# Nanobody edits against a Caligus rogercresseyi decarboxylase

The target is 2-oxo-4-hydroxy-4-carboxy-5-ureidoimidazoline decarboxylase from Caligus rogercresseyi. The site is a helical surface that mixes hydrophobic, polar and charged side chains.

Target sequence: MNFNSFMFAFENVVERNSLIAATVFSRVNTNPLNEDEVIHAFTSALDSYNKELQISSLRLYPQLGAQLNTLGKDSAKEHIISGINSLDNDTHTQLLSLNDLYYKKFGFPCVICVKLSNIQGILTGIQSRIYNDKDKEIKKGFEEVKKIAEIRIRSIFQSELV

The starting binder is a 114-residue nanobody (VHH): QVQLQESGGGLVQAGGSLRLSCAASGSLTNNDAVGWYRQAPGKQREFVAISYRPITVYAGSVKGRFTISRDNAKNTVYLQMNSLEPEDTAVYYCNVIKSGSTYWGQGTQVTVSA

This is the structural model for those sequences.
Amino acid sequence: MNFNSFMFAFENVVERNSLIAATVFSRVNTNPLNEDEVIHAFTSALDSYNKELQISSLRLYPQLGAQLNTLGKDSAKEHIISGINSLDNDTHTQLLSLNDLYYKKFGFPCVICVKLSNIQGILTGIQSRIYNDKDKEIKKGFEEVKKIAEIRIRSIFQSELV
Amino acid sequence: QVQLQESGGGLVQAGGSLRLSCAASGSLTNNDAVGWYRQAPGKQREFVAISYRPITVYAGSVKGRFTISRDNAKNTVYLQMNSLEPEDTAVYYCNVIKSGSTYWGQGTQVTVSA
């Protein structure tokens, strides 16, 4: 796979971070590409980030439950699959208010690799994380960045690559 | 620099009601989040309710039975607890998130007997 094809597929594995995708391209060398090697290369590159880069990475992620027309294609797809964009108005308003409170406290969005099955669990999760200290939230949020990246890579291999 | 003091806890039979109060030493505005958490013996603190304009959110286990309210003029937060169950037995903590900092009270014991 050449650079242009790789970047087309993988440039948004980490939200709005094409540089890490270019770095991973320089490190993977199997033909055809190996899914586990690509996941390891992304997570290893992410693990090298210092705290300042971790915070900057978190700031590039959208708020949970943001309107679909404001999201990039990967985030919009994840919102649709999770069902977070189909909440009733009261629950959606609660989510947006908790997102605002989280951002006011920490200076970055609450990043969660969400699943559809339990909205009360998602709300409870944000509520509990609001009361953590900033260093703990940087770590938790960045672990969620890695989970989202892995899911995006697996989705690319399932639908776009062999 | 916000000090919080809870009151109104005590012993009550199942089905009863209690009203908790939380006095804050500083000014409260609708830009401040106010809330209640509880901690049963051997468990982590559990979310009960939060009020942050324009919303109020309750834990599912207390929704419909508990009501958080606030009187900003008196710098006081309330928790009206109705239809109490033995599972509601815990130390109840008031909290405020103000200017990016979280402040906690010392807690008040609520005991619900069968």

Residues are numbered sequentially along each chain, not by an antibody scheme. All structures and binding outcomes here come from computation rather than measurement.

Initially, binder Y37, N95, I97 and W104 gather around target Y131, with N95 forming a hydrogen bond to it. Binder A33, Y52 and I97 cover target L101, and binder F47 rests on target Q127. Each mutant is built from and compared with the best design so far, called the incumbent. Edits always refer to the binder.

1. Y52T, I55M and G100Y together give a poorer predicted binder. In the incumbent, Y52 lies against target S97 and L101 and hydrogen-bonds to D100 and K104. Binder I55 meets target T93, Q94 and S97, while binder G100 grazes target K105. The mutant cannot be placed reliably. Threonine is probably too short to replace the tyrosine's contacts, though any of the edits could contribute.

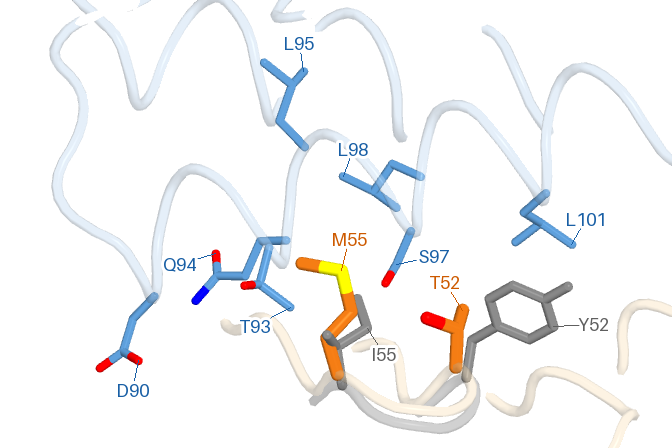
Y52T and I55M are overlaid on the incumbent's pose near target T93, Q94, S97 and L101, with old side chains gray, new ones orange and target residues blue. Dashes in these pictures mark polar contacts in a single prediction; only those that persist from model to model count as bonds in the text.

2. I55V leaves predicted affinity about the same, and the incumbent stays. Valine touches target T93, Q94 and S97 just as isoleucine does, suggesting that the smaller branched side chain is enough to cover this patch.

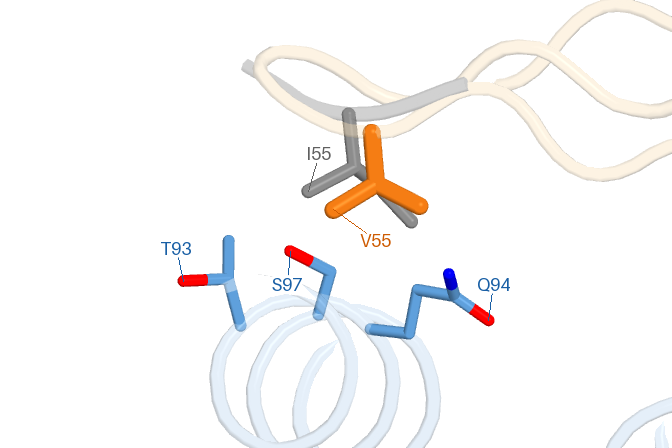
I55V is shown beside target T93, Q94 and S97.

3. With G100S, the nanobody is less likely to bind, by the model. The CDR3 glycine only brushes target K105, and the mutant's placement is uncertain, so the contacts do not explain the decline.

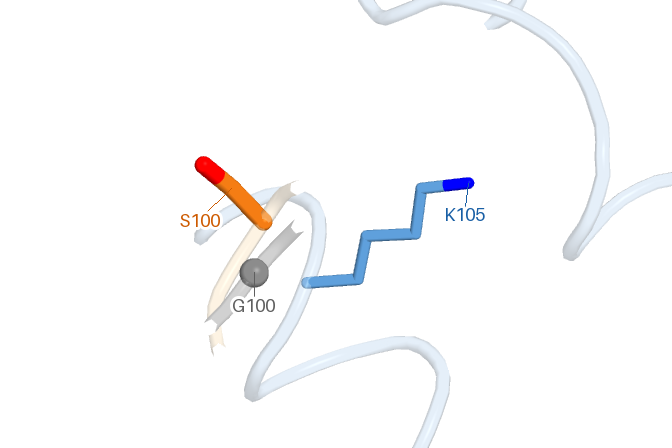
G100S is shown beside target K105.

4. Predicted affinity falls with Y52T and T102W. These edits remove the ring lying on target L101, along with the hydroxyl-bearing threonine that hydrogen-bonds to target K105. No dependable binding geometry emerges. Lost polar contacts or the bulk of tryptophan could be responsible, and the starting design remains the incumbent.

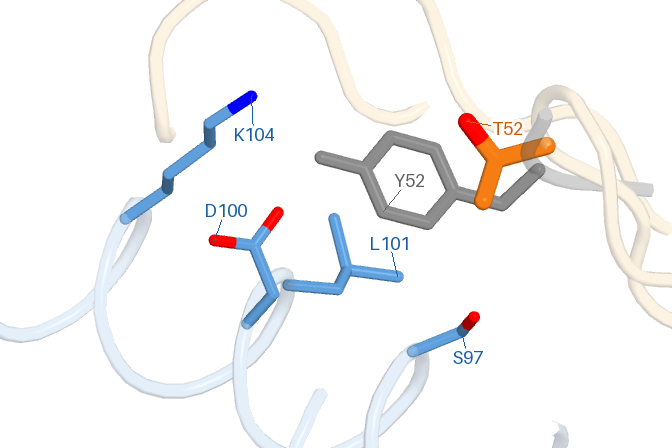
Y52T is overlaid on the incumbent's pose near target S97, D100, L101 and K104.

5. I50A with N95L is predicted to destabilize the complex. Binder I50 has only marginal contact with target L101 and Y131, whereas binder N95 both touches and hydrogen-bonds to Y131. The new contacts are unresolved, but a leucine side chain cannot make that bond, and alanine may leave a gap.

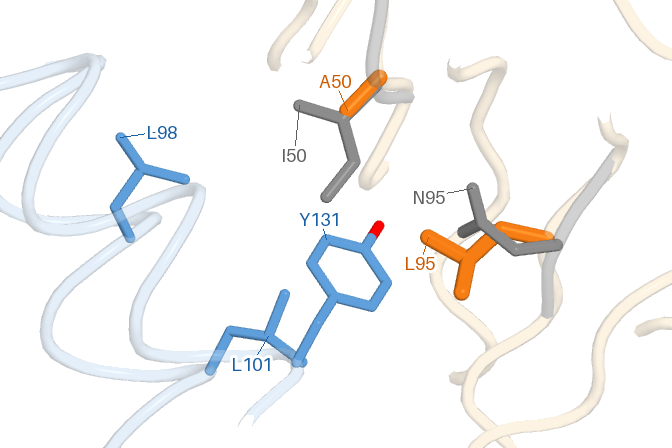
I50A and N95L are overlaid on the incumbent's pose near target L98, L101 and Y131.

6. R53K, V57S and G100S yield a better predicted binder, which becomes the incumbent. Binder K53 forms a salt bridge with target D100, where arginine had no stable partner. Binder S57 hydrogen-bonds to target Q94 and Q127, which valine scarcely reached, and also sits against Q94. A hydroxyl plausibly suits these amides better than a methyl group. Binder S100 now rests on target K105, but G100S alone was unfavorable, so the gain probably depends on one or both of its companions.

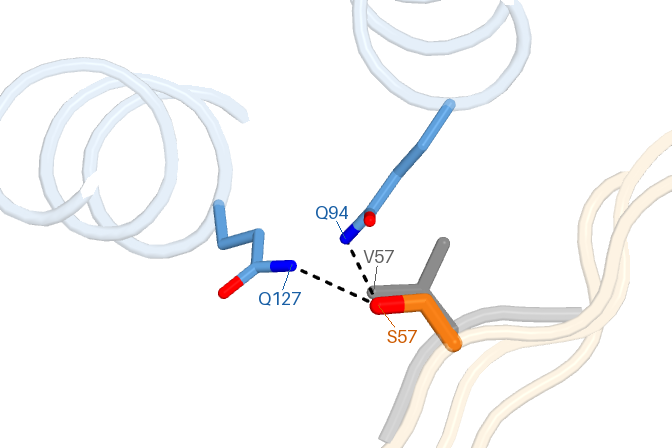
V57S is shown with target Q94 and Q127.

7. A33D and K53S make binding far less likely, by the model. Binder A33 sits on target L101, and binder K53 pairs with target D100. The mutant has no well-defined position on the target. It gives up the salt bridge and puts a carboxylate at a hydrophobic contact, where shedding water would probably be costly.

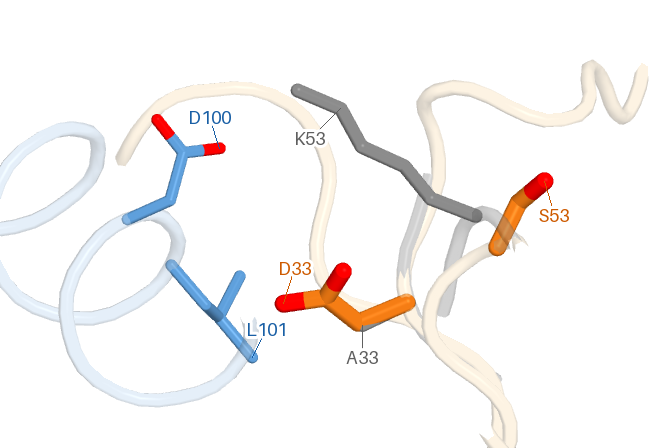
A33D and K53S are overlaid on the incumbent's pose near target D100 and L101.

8. With I50E and Y52F, predicted affinity falls sharply. In this incumbent, Y52 contacts target S97, D100 and L101 and hydrogen-bonds to D100, while binder I50 skims target L101 and Y131. The mutant's contacts cannot be assigned. Phenylalanine lacks the bonding hydroxyl, and glutamate brings charge near a hydrophobic patch, so either may do harm.

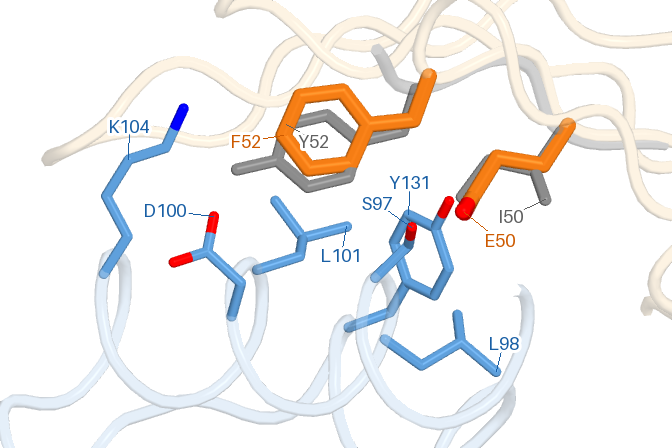
Y52F and I50E are overlaid on the incumbent's pose near target S97, D100, L101, K104 and Y131.

9. I50L and S99G are predicted to stabilize the complex, and both are carried forward. Leucine settles against target L101, which isoleucine hardly touched, while binder position 99 stays at the fringe of target K104 and K105. Elsewhere, binder S57 loses its packing against target Q94, as does binder T102 against target Y131. Leucine's different branching may fit better, although a contribution from glycine cannot be excluded.

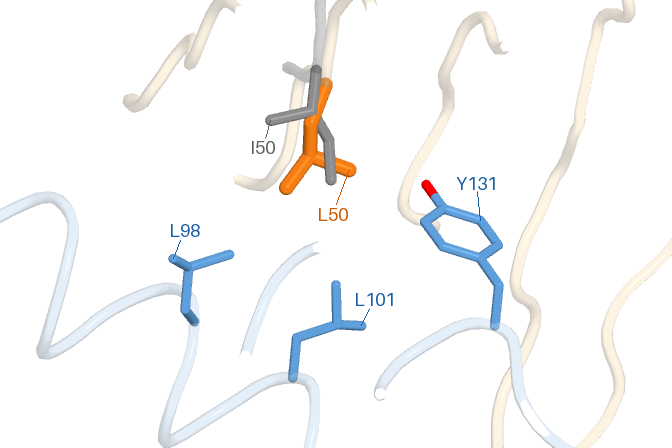
I50L is shown with target L98, L101 and Y131.

10. N31L, A33F and T56G produce a much poorer predicted binder. Beforehand, binder N31 makes a backbone hydrogen bond to target K104, binder A33 meets target L101, and binder T56 lightly touches target Q94. No reliable arrangement is found afterward. Phenylalanine may overfill the space beside the target leucine, but its effect is not isolated.

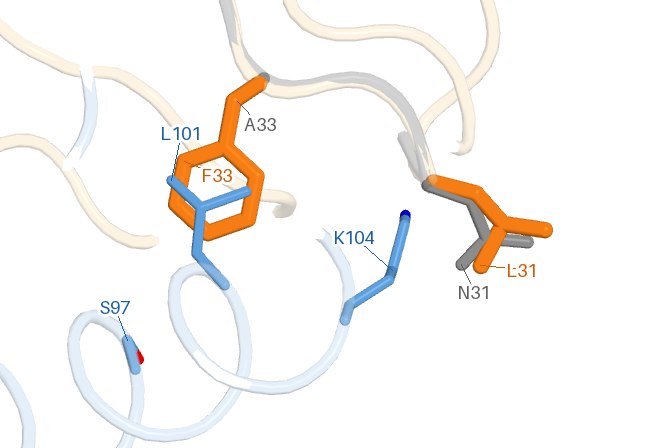
A33F and N31L are overlaid on the incumbent's pose near target S97, L101 and K104.

11. K53D, I97M and T102E are predicted to destabilize the complex severely. Binder K53 no longer has a consistent partner in this incumbent, but binder I97 spans target L101 and Y131, and binder T102 bonds to target K105. With the mutant's geometry uncertain, explanations are tentative: aspartate may repel target D100, and flexible methionine may fit less snugly. Any attraction between glutamate and target K105 appears insufficient to compensate.

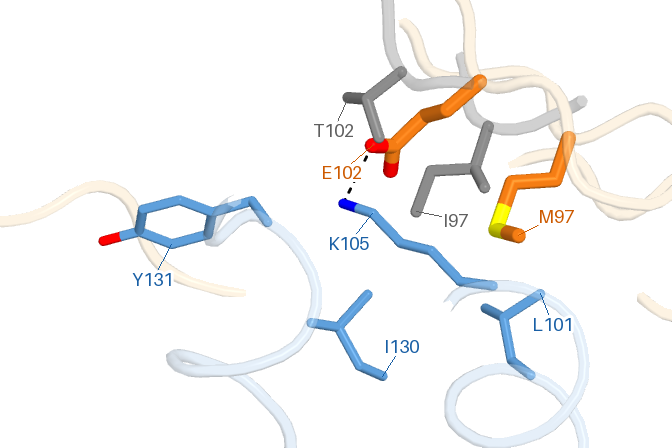
I97M and T102E are shown with target L101, K105, I130 and Y131.

12. The I97W and G99E mutant is far less likely to bind, by the model. It replaces the isoleucine lying on target L101 and Y131 and the glycine at the edge of target K104 and K105, and it finds no convincing placement. Tryptophan may be too large, or glutamate may restrict a loop shape that glycine allows.

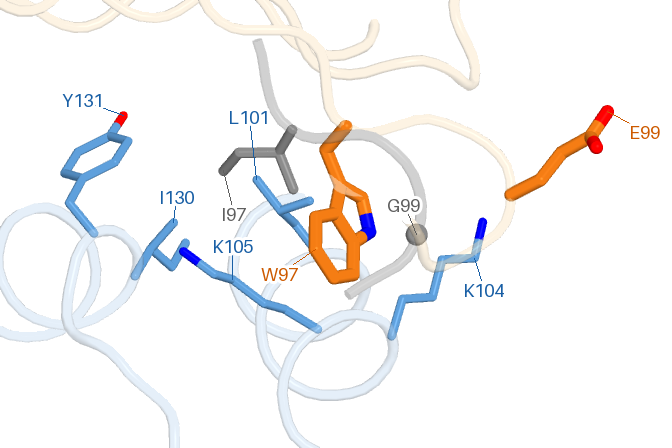
I97W and G99E are shown with target L101, K104, K105 and Y131.

13. Predicted affinity falls steeply with N31W, T56H and I97F. Binder F97 keeps target L101 and Y131 and adds K105 and I130, while binder D32 gains a salt bridge to target K104. However, binder W31 loses the backbone bond to K104, and binder H56 makes no lasting contact. Binder S57 regains packing against target Q94 but loses its bond to Q127. The larger side chains may shift the interface in a way that the added contacts do not repay.

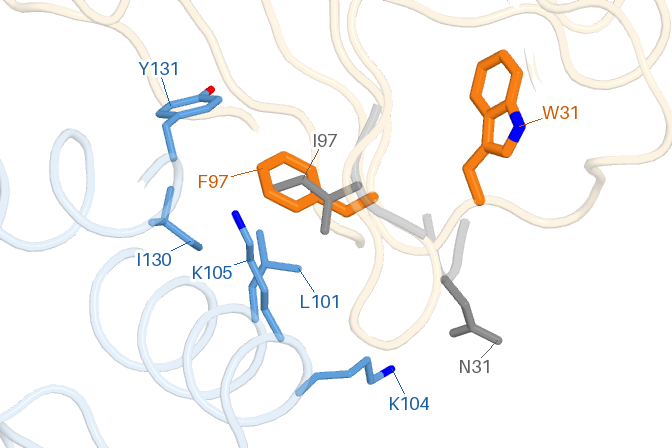
I97F and N31W are shown with target L101, K104, K105, I130 and Y131.

14. T102F alone makes a far poorer predicted binder. Threonine hydrogen-bonds to target K105, whereas the phenylalanine mutant has no trustworthy bound structure. Loss of the hydroxyl, added bulk or both could explain why the small polar residue is preferred.

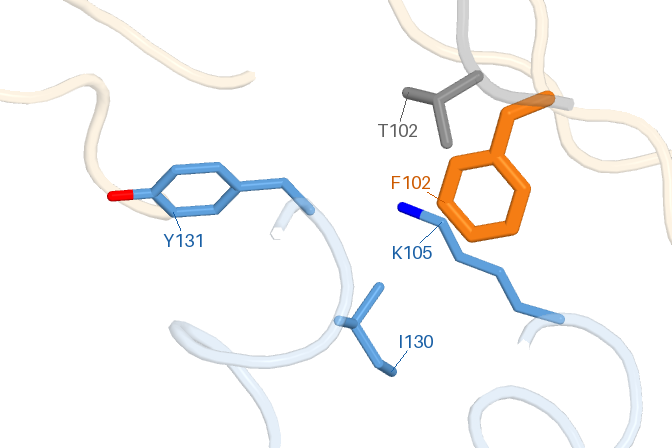
T102F is shown with target K105, I130 and Y131.

15. With N31D, predicted affinity rises, and the mutant becomes the incumbent. Both residues make a backbone hydrogen bond to target K104, so the contacts do not account for the gain. Longer-range attraction between the new carboxylate and the lysine is a reasonable inference.

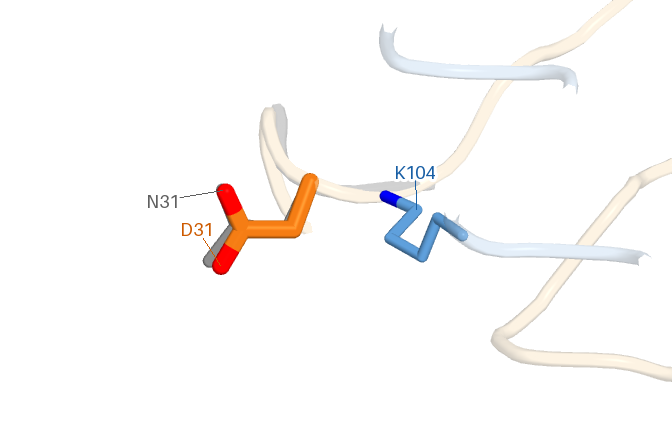
N31D is shown beside target K104.

16. Y52L is predicted to destabilize the complex greatly and is not kept. The tyrosine covers target S97 and L101 and hydrogen-bonds to D100 and K104, while the leucine's placement is unresolved. Leucine offers neither a flat ring nor a hydroxyl, which suggests that hydrophobicity alone is inadequate here.

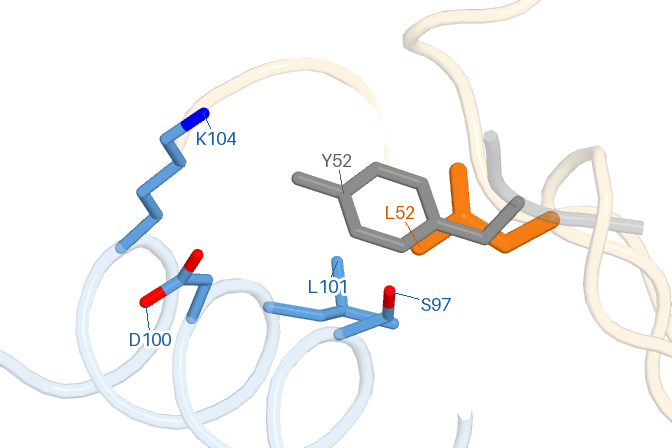
Y52L is shown with target S97, D100, L101 and K104.

The best design overall is mutant 15, carrying N31D, I50L, R53K, V57S, S99G and G100S. It is a far better predicted binder than the start, and its interface is modelled with moderate confidence.

Final sequence: QVQLQESGGGLVQAGGSLRLSCAASGSLTNDDAVGWYRQAPGKQREFVALSYKPITSYAGSVKGRFTISRDNAKNTVYLQMNSLEPEDTAVYYCNVIKGSSTYWGQGTQVTVSA

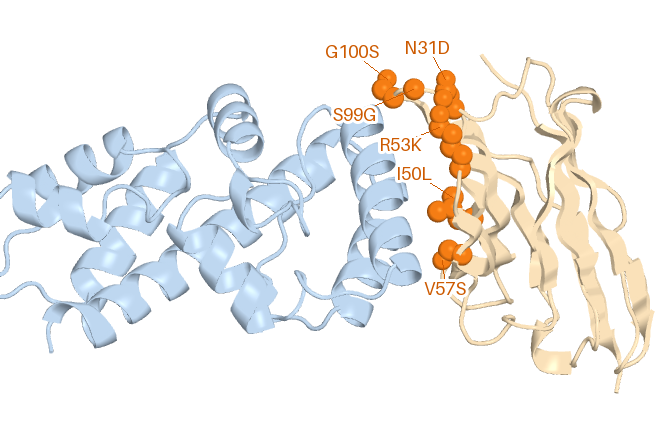
The final complex is shown with the target pale blue, the binder pale orange and side chains that differ from the start as orange spheres.

The predictions favor closely fitted cover of target L101 and Y131. On the binder, this means a small A33, an aliphatic I97, aromatic Y37 and W104, and a hydrogen-bonding N95. Binder Y52 combines packing with bonds to target D100 and K104, and every mutant that replaces it fares worse. Leucine is favored at binder position 50, though tested only alongside S99G, and position 55 accepts isoleucine or valine.

Around this core, the predictions favor small polar or acidic binder residues: D31 near target K104, S57 at target Q127 and T102 at target K105. Binder F47 also contacts Q127, and binder T56 makes a backbone bond to target Q94. The clearest things to avoid are leucine at binder position 52 and phenylalanine at 102. Combined edits also argue, less directly, against acidic residues at binder positions 33 and 50 and large aromatic rings at 33 and 97.